The surface that this binder covers runs from a helix and tail near the target's C-terminus across a neighbouring patch of strands and loops. The target is a type II toxin-antitoxin system PemK/MazF family toxin from Eubacteriales, and the binder is a helical minibinder of 63 residues. All structures and binding effects described here are computed rather than measured.

The target sequence is: MSDFNRGDIVFVENPMQTPHGHVVAGNHPAVVIQNDAGNEHSNNLIIAYITSQLKRLELPTHVVLQWYGGLKKVSVVQTEQLATIDKGDVISVIDHLTDADMARVDRAIIASLGLEVSA

The starting binder is: MKWEEAERLVAEWQRLRKEIARAFKERYGSPPDSEILRAFLSDPEAQPLIRRYAEVLREIRAQ

Predicted starting complex, target first:
């Protein structure tokens, strides 16, 4: 059984440590996009990073998040910042996206991957 | 030499993006929505492409 669901907002351990282990970013929020439970990569998640820096809000790959108690500030899902992480790097589930925001994130992922096709 | 590596990473990223889009179109063919995206992301044929794409992004970010 999956222990994480699409739309979960999680804190993850810094996946961008320098080789020396200099951890300046610390914990980082992200949205769970895909859980590979039950296959050869069952310990992995695909996530999109969240930032509190409100830059380039016009990008179709960014989704603004408001009113989530697990986030301290208005934040942005950066769907161009996809990563595969180990479930062991998840510190906690801090909130969960509304269905409306998850749909916005899905549309942003579609844009990020270039999946928009002509009808 | 480092410039050549960065060029190769960007080219690989662009190639993977095209390959992902092709795989999606071949399997689904329809305009994407949340349900189709979810099915694609769970597809065993798509998962290796998505993993490689995310890894190349990580390497580009490290530049």
């Amino acid at each position: 059984m999956s222990d994480f669901n699409r739309g979960d907002i999680v804190f993850v351990e810094n996946p961008m440590q320098t080789p020396h282990g200099h951890v300046v970013a610390g914990n980082h929020p992200a949205v769970v996009i895909q859980n590979d439970a039950g296959n050869e990569h069952s310990n992995n998640l695909i996530i999109a990073y969240i930032t509190s820096q409100l830059k380039r809000l016009e990008l179709p790959t960014h989704v603004v998040l408001q009113w989530y108690g697990g986030l301290k500030k208005v934040s942005v899902v950066q769907t161009e910042q996809l990563a595969t992480i180990d479930k062991g790097d998840v510190i906690s589930v801090i909130d969960h996206l509304t269905d409306a925001d998850m749909a916005r994130v899905d549309r942003a992922i579609i844009a990020s991957l270039g999946l928009e096709v002509s009808a | 030499m480092k410039w050549e590596e960065a060029e190769r990473l960007v080219a690989e990223w662009q190639r993977l993006r095209k390959e992902i889009a092709r795989a999606f179109k071949e399997r689904y063919g329809s305009p994407p929505d949340s349900e189709i995206l979810r099915a694609f992301l769970s597809d065993p044929e798509a998962q290796p492409l998505i993993r490689r794409y995310a890894e190349v992004l990580r390497e580009i970010r490290a530049q």

Each step makes one swap in the current lead, the best design so far, and is judged against it. The first changes methionine 1 to serine at the binder's N-terminus, where methionine has no lasting contact with the target. Should the binder carry this swap, its affinity is predicted to rise, so Ser1 is kept. Serine makes no lasting contact either. Binder Pro32 now rests against target Glu116, but the contacts do not explain how so remote a swap helps.

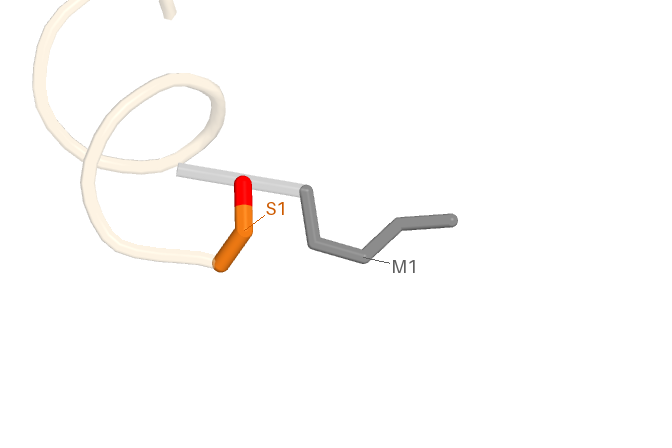
Methionine 1 to serine, with the old side chain gray and the new one orange; target residues, blue in other close-ups, are too distant to appear. Here and below, any dashes link polar atoms that lie close in one sampled model; the text goes by what most predictions agree on, which may be fewer bonds.

The next step changes proline 32 to isoleucine in the loop after the binder's first helix, where proline lies against target Ile110, Leu115 and Glu116. As for this swap, the binder ends up with weaker predicted binding, and proline stays. Isoleucine still meets Ile110 and Leu115 but not Glu116, and binder Arg17 parts from target Leu113. Proline's ring may hold the loop in a shape that hydrophobic bulk alone cannot maintain.

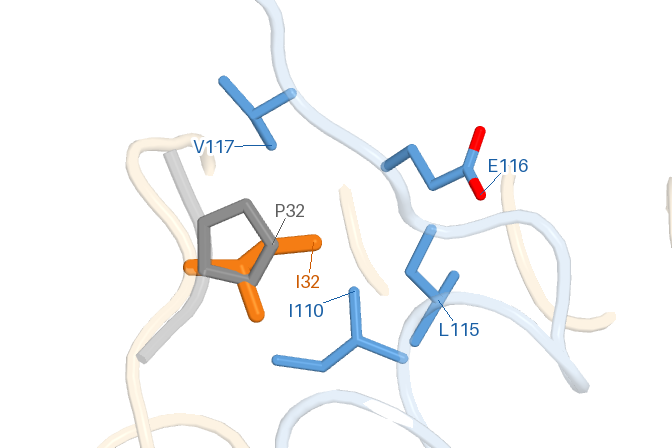
Proline 32 to isoleucine, with target Ile110, Leu115, Glu116 and Val117.

In the same loop, aspartate 33 to phenylalanine replaces a residue that only grazes target Ile110. Basically, the swap pushes predicted binding sharply downward, and it is dropped. The variant cannot be placed reliably on the target, so no contacts are available to explain the loss. Aspartate often stabilises the start of a helix, and it might do so for the binder's second helix.

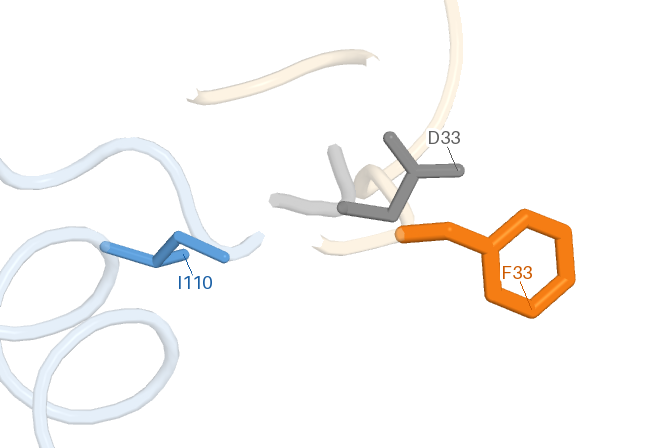
Aspartate 33 to phenylalanine, beside target Ile110.

On the binder's third helix, arginine 51 to leucine replaces a side chain that lies against target His41 and hydrogen-bonds to it. Should the binder carry leucine here, its affinity is expected to fall, so arginine remains. Leucine merely brushes target Thr84, although binder Phe40 gains contact with target Leu115. A short, nonpolar side chain probably cannot serve the polar partners within arginine's reach.

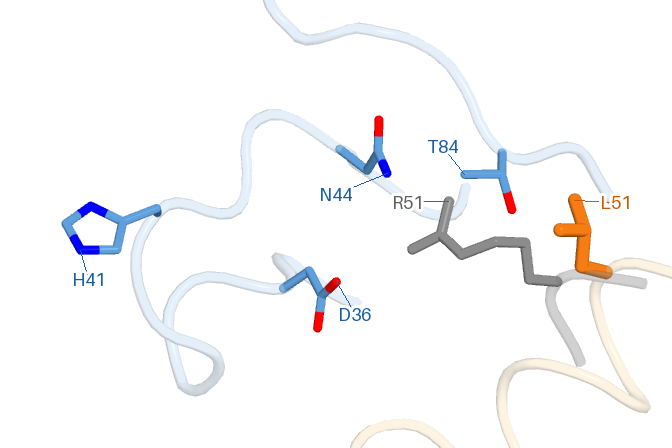
Arginine 51 to leucine, with target Asp36, His41, Asn44 and Thr84.

Further along that helix comes leucine 57 to phenylalanine, where leucine scarcely reaches target Glu80 and Leu82. With this swap, the binder ends up binding better in the prediction, and Phe57 joins the current lead. The ring settles against target Tyr49, Gln81, Leu82 and Ala83. Binder Ala54 and Glu55 also come to rest on target Thr84, and binder Arg61 on target Tyr49. The broad aromatic face appears to fill space that leucine leaves open, seating the helix more closely.

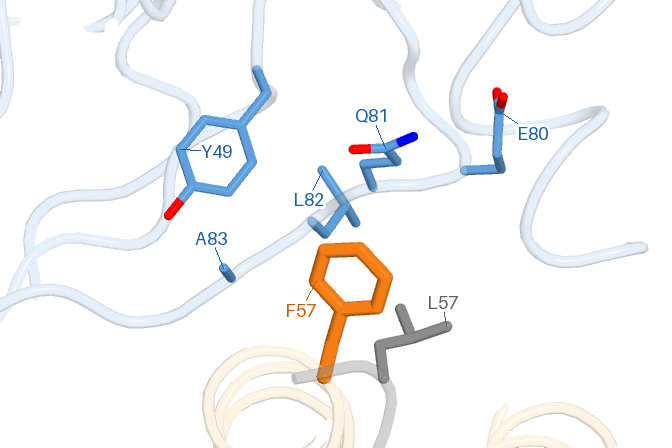
Leucine 57 to phenylalanine, with target Tyr49 and Glu80 through Ala83.

One turn onward, arginine 61 to tyrosine alters the residue that leans on target Tyr49 and hydrogen-bonds to target Gln81. In essence, this drives computed binding steeply downward, and Arg61 is retained. Tyrosine makes only glancing contact with Gln81. Its rigid ring presumably cannot combine packing and hydrogen bonding here as arginine's flexible stem and polar tip do.

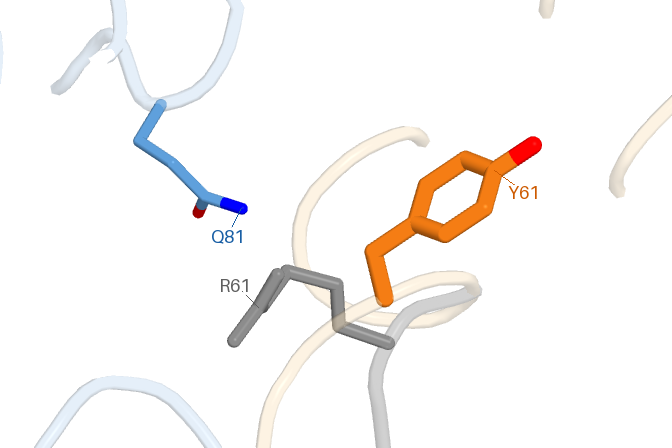
Arginine 61 to tyrosine near target Gln81, with the old binder laid onto the new pose.

In the binder's first helix, arginine 17 to tyrosine replaces a side chain that hydrogen-bonds to the backbone of target Ser112 and lies along target Leu113. Should the binder carry this tyrosine, its predicted affinity falls a long way, and the swap is discarded. No dependable bound arrangement emerges, leaving the reason uncertain. These target residues end a helix, where exposed carbonyls generally favour a positive charge and a bulky neutral ring may fit poorly.

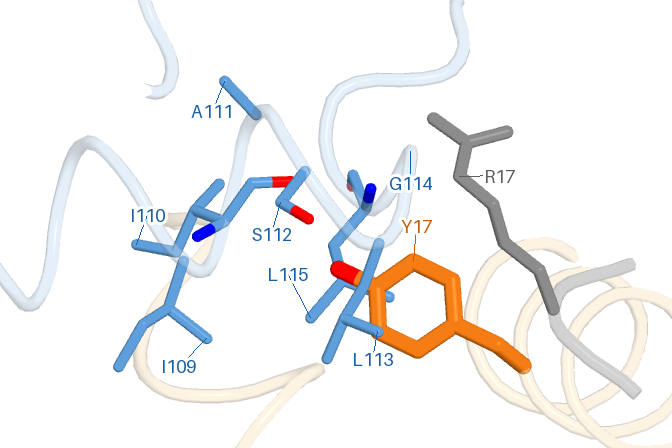
Arginine 17 to tyrosine, with the variant laid onto the earlier design's pose beside target Ile109 through Leu115.

Alanine 23 to leucine, also in the first helix, enlarges a residue with no persistent target contact. As for this swap, the binder ends up with stronger modelled binding, and Leu23 is carried forward. Leucine does not engage the target either, so the contacts offer no explanation. Better packing within the binder is one possibility.

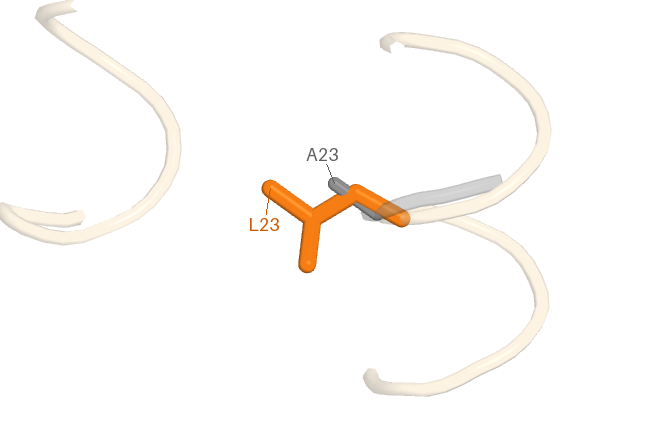
Alanine 23 to leucine, with no target residue near enough to be drawn.

The current lead now holds Ser1, Leu23 and Phe57. In its third helix, tyrosine 53 to lysine replaces a ring that rests on target Leu82 and Leu113. Basically, the swap sends predicted binding far downward, and tyrosine stays. Lysine hydrogen-bonds to target Ser112, and the binder shifts, gaining some contacts while losing others, including the salt bridge from its Arg38 to target Asp106. The new polar bond seems a poor exchange for aromatic cover over the leucines.

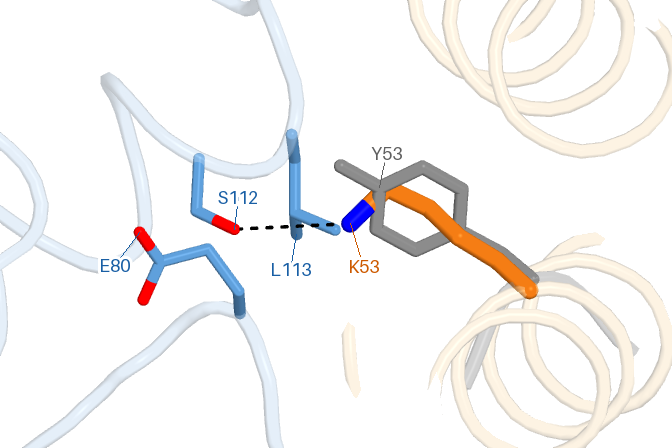
Tyrosine 53 to lysine, with target Glu80, Ser112 and Leu113 and the old binder laid onto the new pose.

Proline 32 to isoleucine then recurs in the updated lead, where proline still touches target Ile110, Leu115 and Glu116. Should this binder carry the swap, its affinity is predicted to fall greatly, and proline is retained. Isoleucine again misses Glu116, and this time binder Arg38 loses its salt bridge to target Asp106. A loss in both backgrounds supports the inference that loop shape matters.

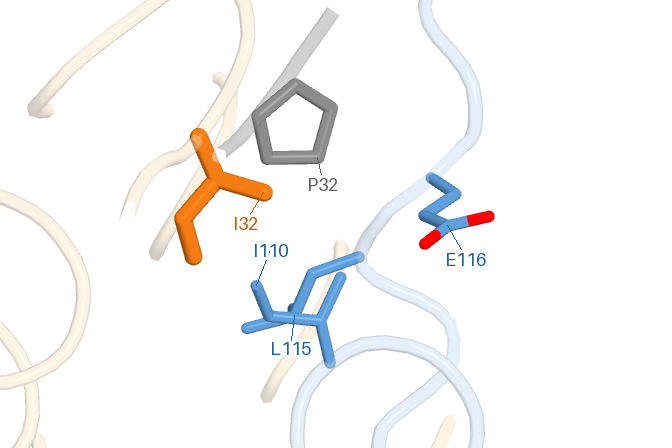
Proline 32 to isoleucine in the updated lead, with target Ile110, Leu115 and Glu116.

In the second helix, arginine 38 to histidine changes a residue that pairs with target Asp106 while pressing against the like-charged target Arg6. With histidine, the binder ends up binding much worse in the computation, so the lead is unchanged. Histidine still touches Arg6 but forms no salt bridge. Binder Leu41 trades its backbone hydrogen bond to target Gln34 for packing, and contacts with target Tyr49 and Thr84 are lost along the third helix. These losses together probably outweigh any relief from charge repulsion.

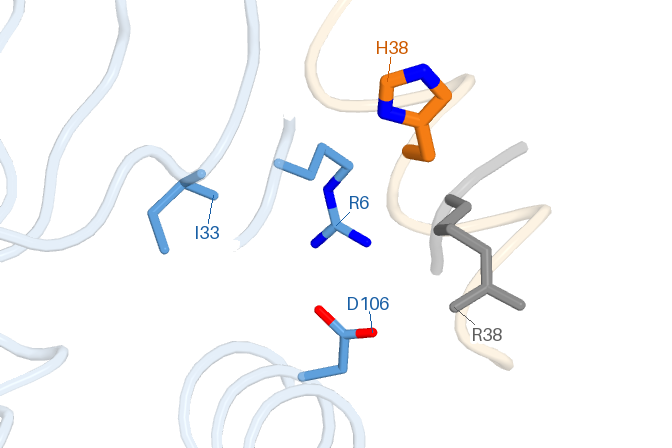
Arginine 38 to histidine, with target Arg6, Ile33 and Asp106.

Arginine 51 to lysine returns to the binder residue that hydrogen-bonds to target His41 and rests against it. Put simply, the swap pushes expected binding strongly downward, and it is set aside. Lysine lies against target Thr84 instead, while binder Arg38, Leu41 and Ala54 lose interactions with target Asp106, Gln34 and Ala83, respectively. Since leucine also falls short, the position seems to need arginine's reach and branched hydrogen-bonding tip, beyond charge alone.

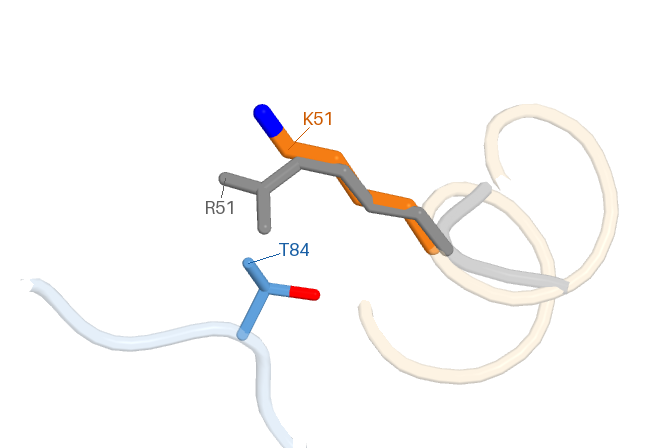
Arginine 51 to lysine beside target Thr84, with the old binder laid onto the new pose.

Phenylalanine 24 to alanine changes a first-helix residue that sits against target Leu115. Should the binder carry alanine here, its modelled affinity drops steeply, so Phe24 remains. Alanine still meets Leu115, but binder Arg38, Arg51 and Glu55 all lose interactions. A methyl group buries much less surface than a ring, and the scattered losses suggest that phenylalanine also braces the binder.

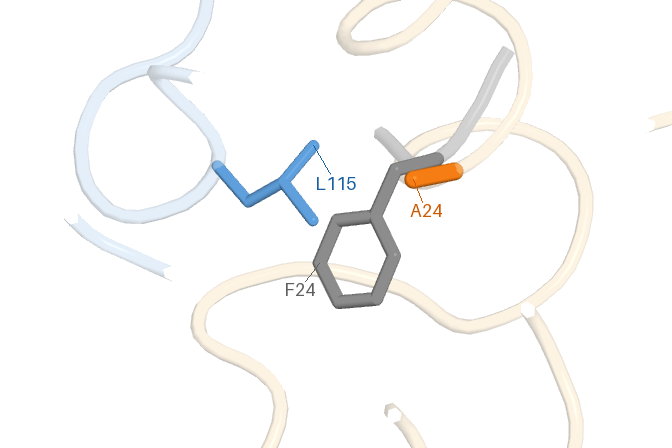
Phenylalanine 24 to alanine, beside target Leu115.

Phenylalanine 57 to isoleucine replaces the ring that lies on target Tyr49, Gln81, Leu82 and Ala83. As for this swap, the binder ends up with far weaker predicted binding, and phenylalanine stays. Isoleucine only skims target Glu80, Gln81 and Leu82, and binder Glu55 leaves target Thr84. Neither leucine nor isoleucine engages this patch well, which points to a need for aromatic size and shape.

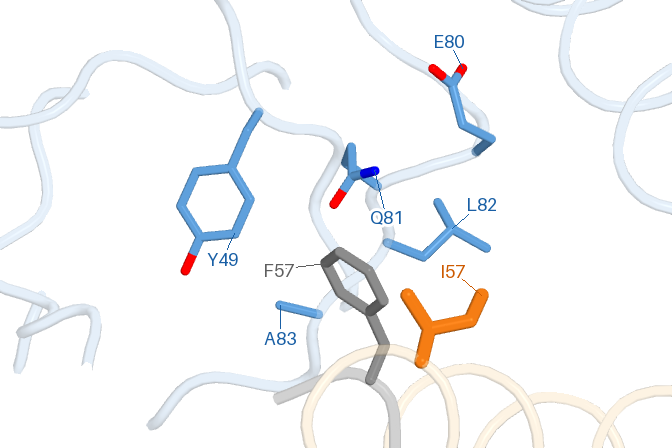
Phenylalanine 57 to isoleucine, with target Tyr49 and Glu80 through Ala83.

Aspartate 33 to tryptophan revisits the loop residue in marginal contact with target Ile110. Basically, this pushes computed binding far downward, and aspartate is kept. As with phenylalanine, the variant has no trustworthy placement on the target. Either the added bulk or the loss of aspartate could disturb the loop, and these steps cannot separate the two.

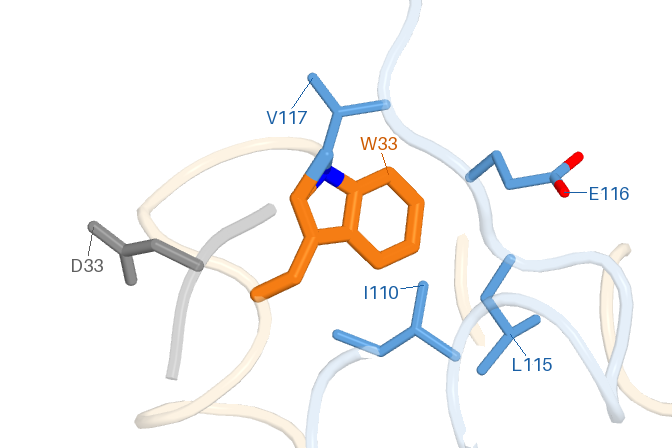
Aspartate 33 to tryptophan, with target Ile110, Leu115, Glu116 and Val117.

Arginine 17 to lysine alters the side chain that bonds to the backbone of target Ser112 and touches target Leu113. Should the binder carry lysine here, its affinity is expected to rise, and Lys17 enters the current lead. Lysine keeps the Leu113 contact without the hydrogen bond, so the contacts alone do not account for the gain. Alongside the tyrosine result, this suggests that a flexible, positive side chain matters more than that particular bond.

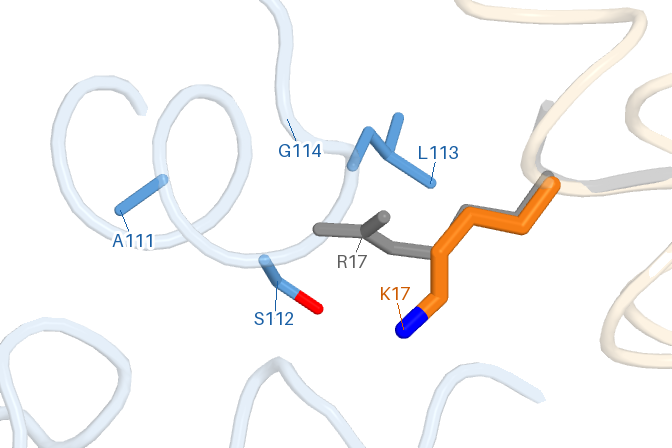
Arginine 17 to lysine, with target Ala111, Ser112, Leu113 and Gly114.

In the third helix, arginine 58 to lysine changes the salt-bridge partner of target Asp89. With this swap, the binder is predicted to bind about as well as before, and the lead keeps arginine. Lysine only brushes target Ala83, Thr84 and Ile85, and binder Tyr53 loses touch with target Leu82. The salt bridge apparently contributes little, perhaps because water competes for both charges.

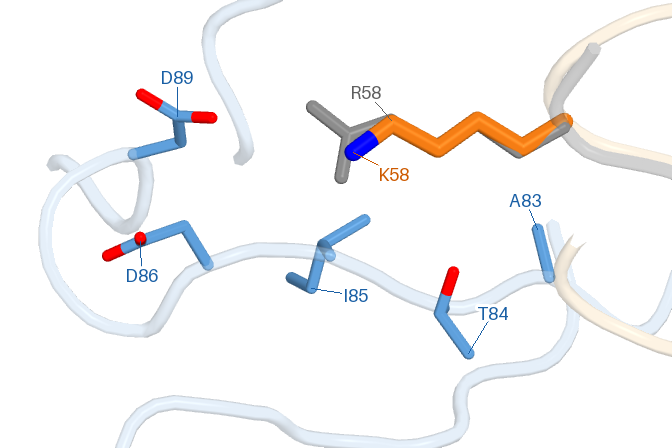
Arginine 58 to lysine, with target Ala83 through Asp86 and Asp89.

The best design overall combines methionine 1 to serine, arginine 17 to lysine, alanine 23 to leucine and leucine 57 to phenylalanine. It is predicted to bind far better than the starting binder, and its interface is modelled with confidence.

Its sequence is: SKWEEAERLVAEWQRLKKEIARLFKERYGSPPDSEILRAFLSDPEAQPLIRRYAEVFREIRAQ

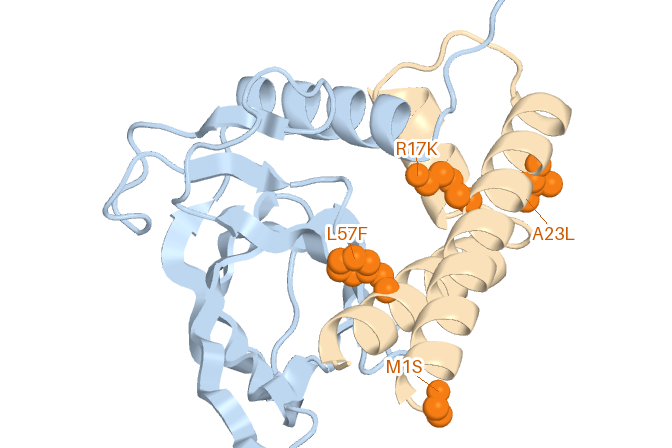
The whole final complex, with the target pale blue, the binder pale orange and the side chains that differ from the start as orange spheres.

Taken together, the predictions favour a binder that covers the target's hydrophobic surface with aromatic rings. Binder Phe24 lies on target Leu115, Tyr53 spans target Leu82 and Leu113, and Phe57 meets target Tyr49, Gln81 and Ala83. Binder Leu37 and Phe40 extend this cover over target Ile109, Ile110 and Leu115, although no step tests them. The connecting loop fares best with proline at position 32 and aspartate at 33. Ser1 and Leu23 are also favoured, for reasons the contacts leave open.

Around that core, the predictions favour long, positive side chains chosen position by position. Lysine suits binder position 17, at the end of the target helix, whereas arginine is preferred at 38, 51 and 61, and either serves at 58. Individual polar bonds deserve less trust than these residue preferences: in the final model, binder Arg61 still bonds to target Gln81, but Arg51 pairs with target Asp36 instead of His41, and Arg38 lacks its bridge to target Asp106. The swaps to avoid, by these predictions, are those that put aromatic rings at binder positions 17, 33, 38 or 61, remove them from 24, 53 or 57, shorten Arg51, or give up the loop's proline.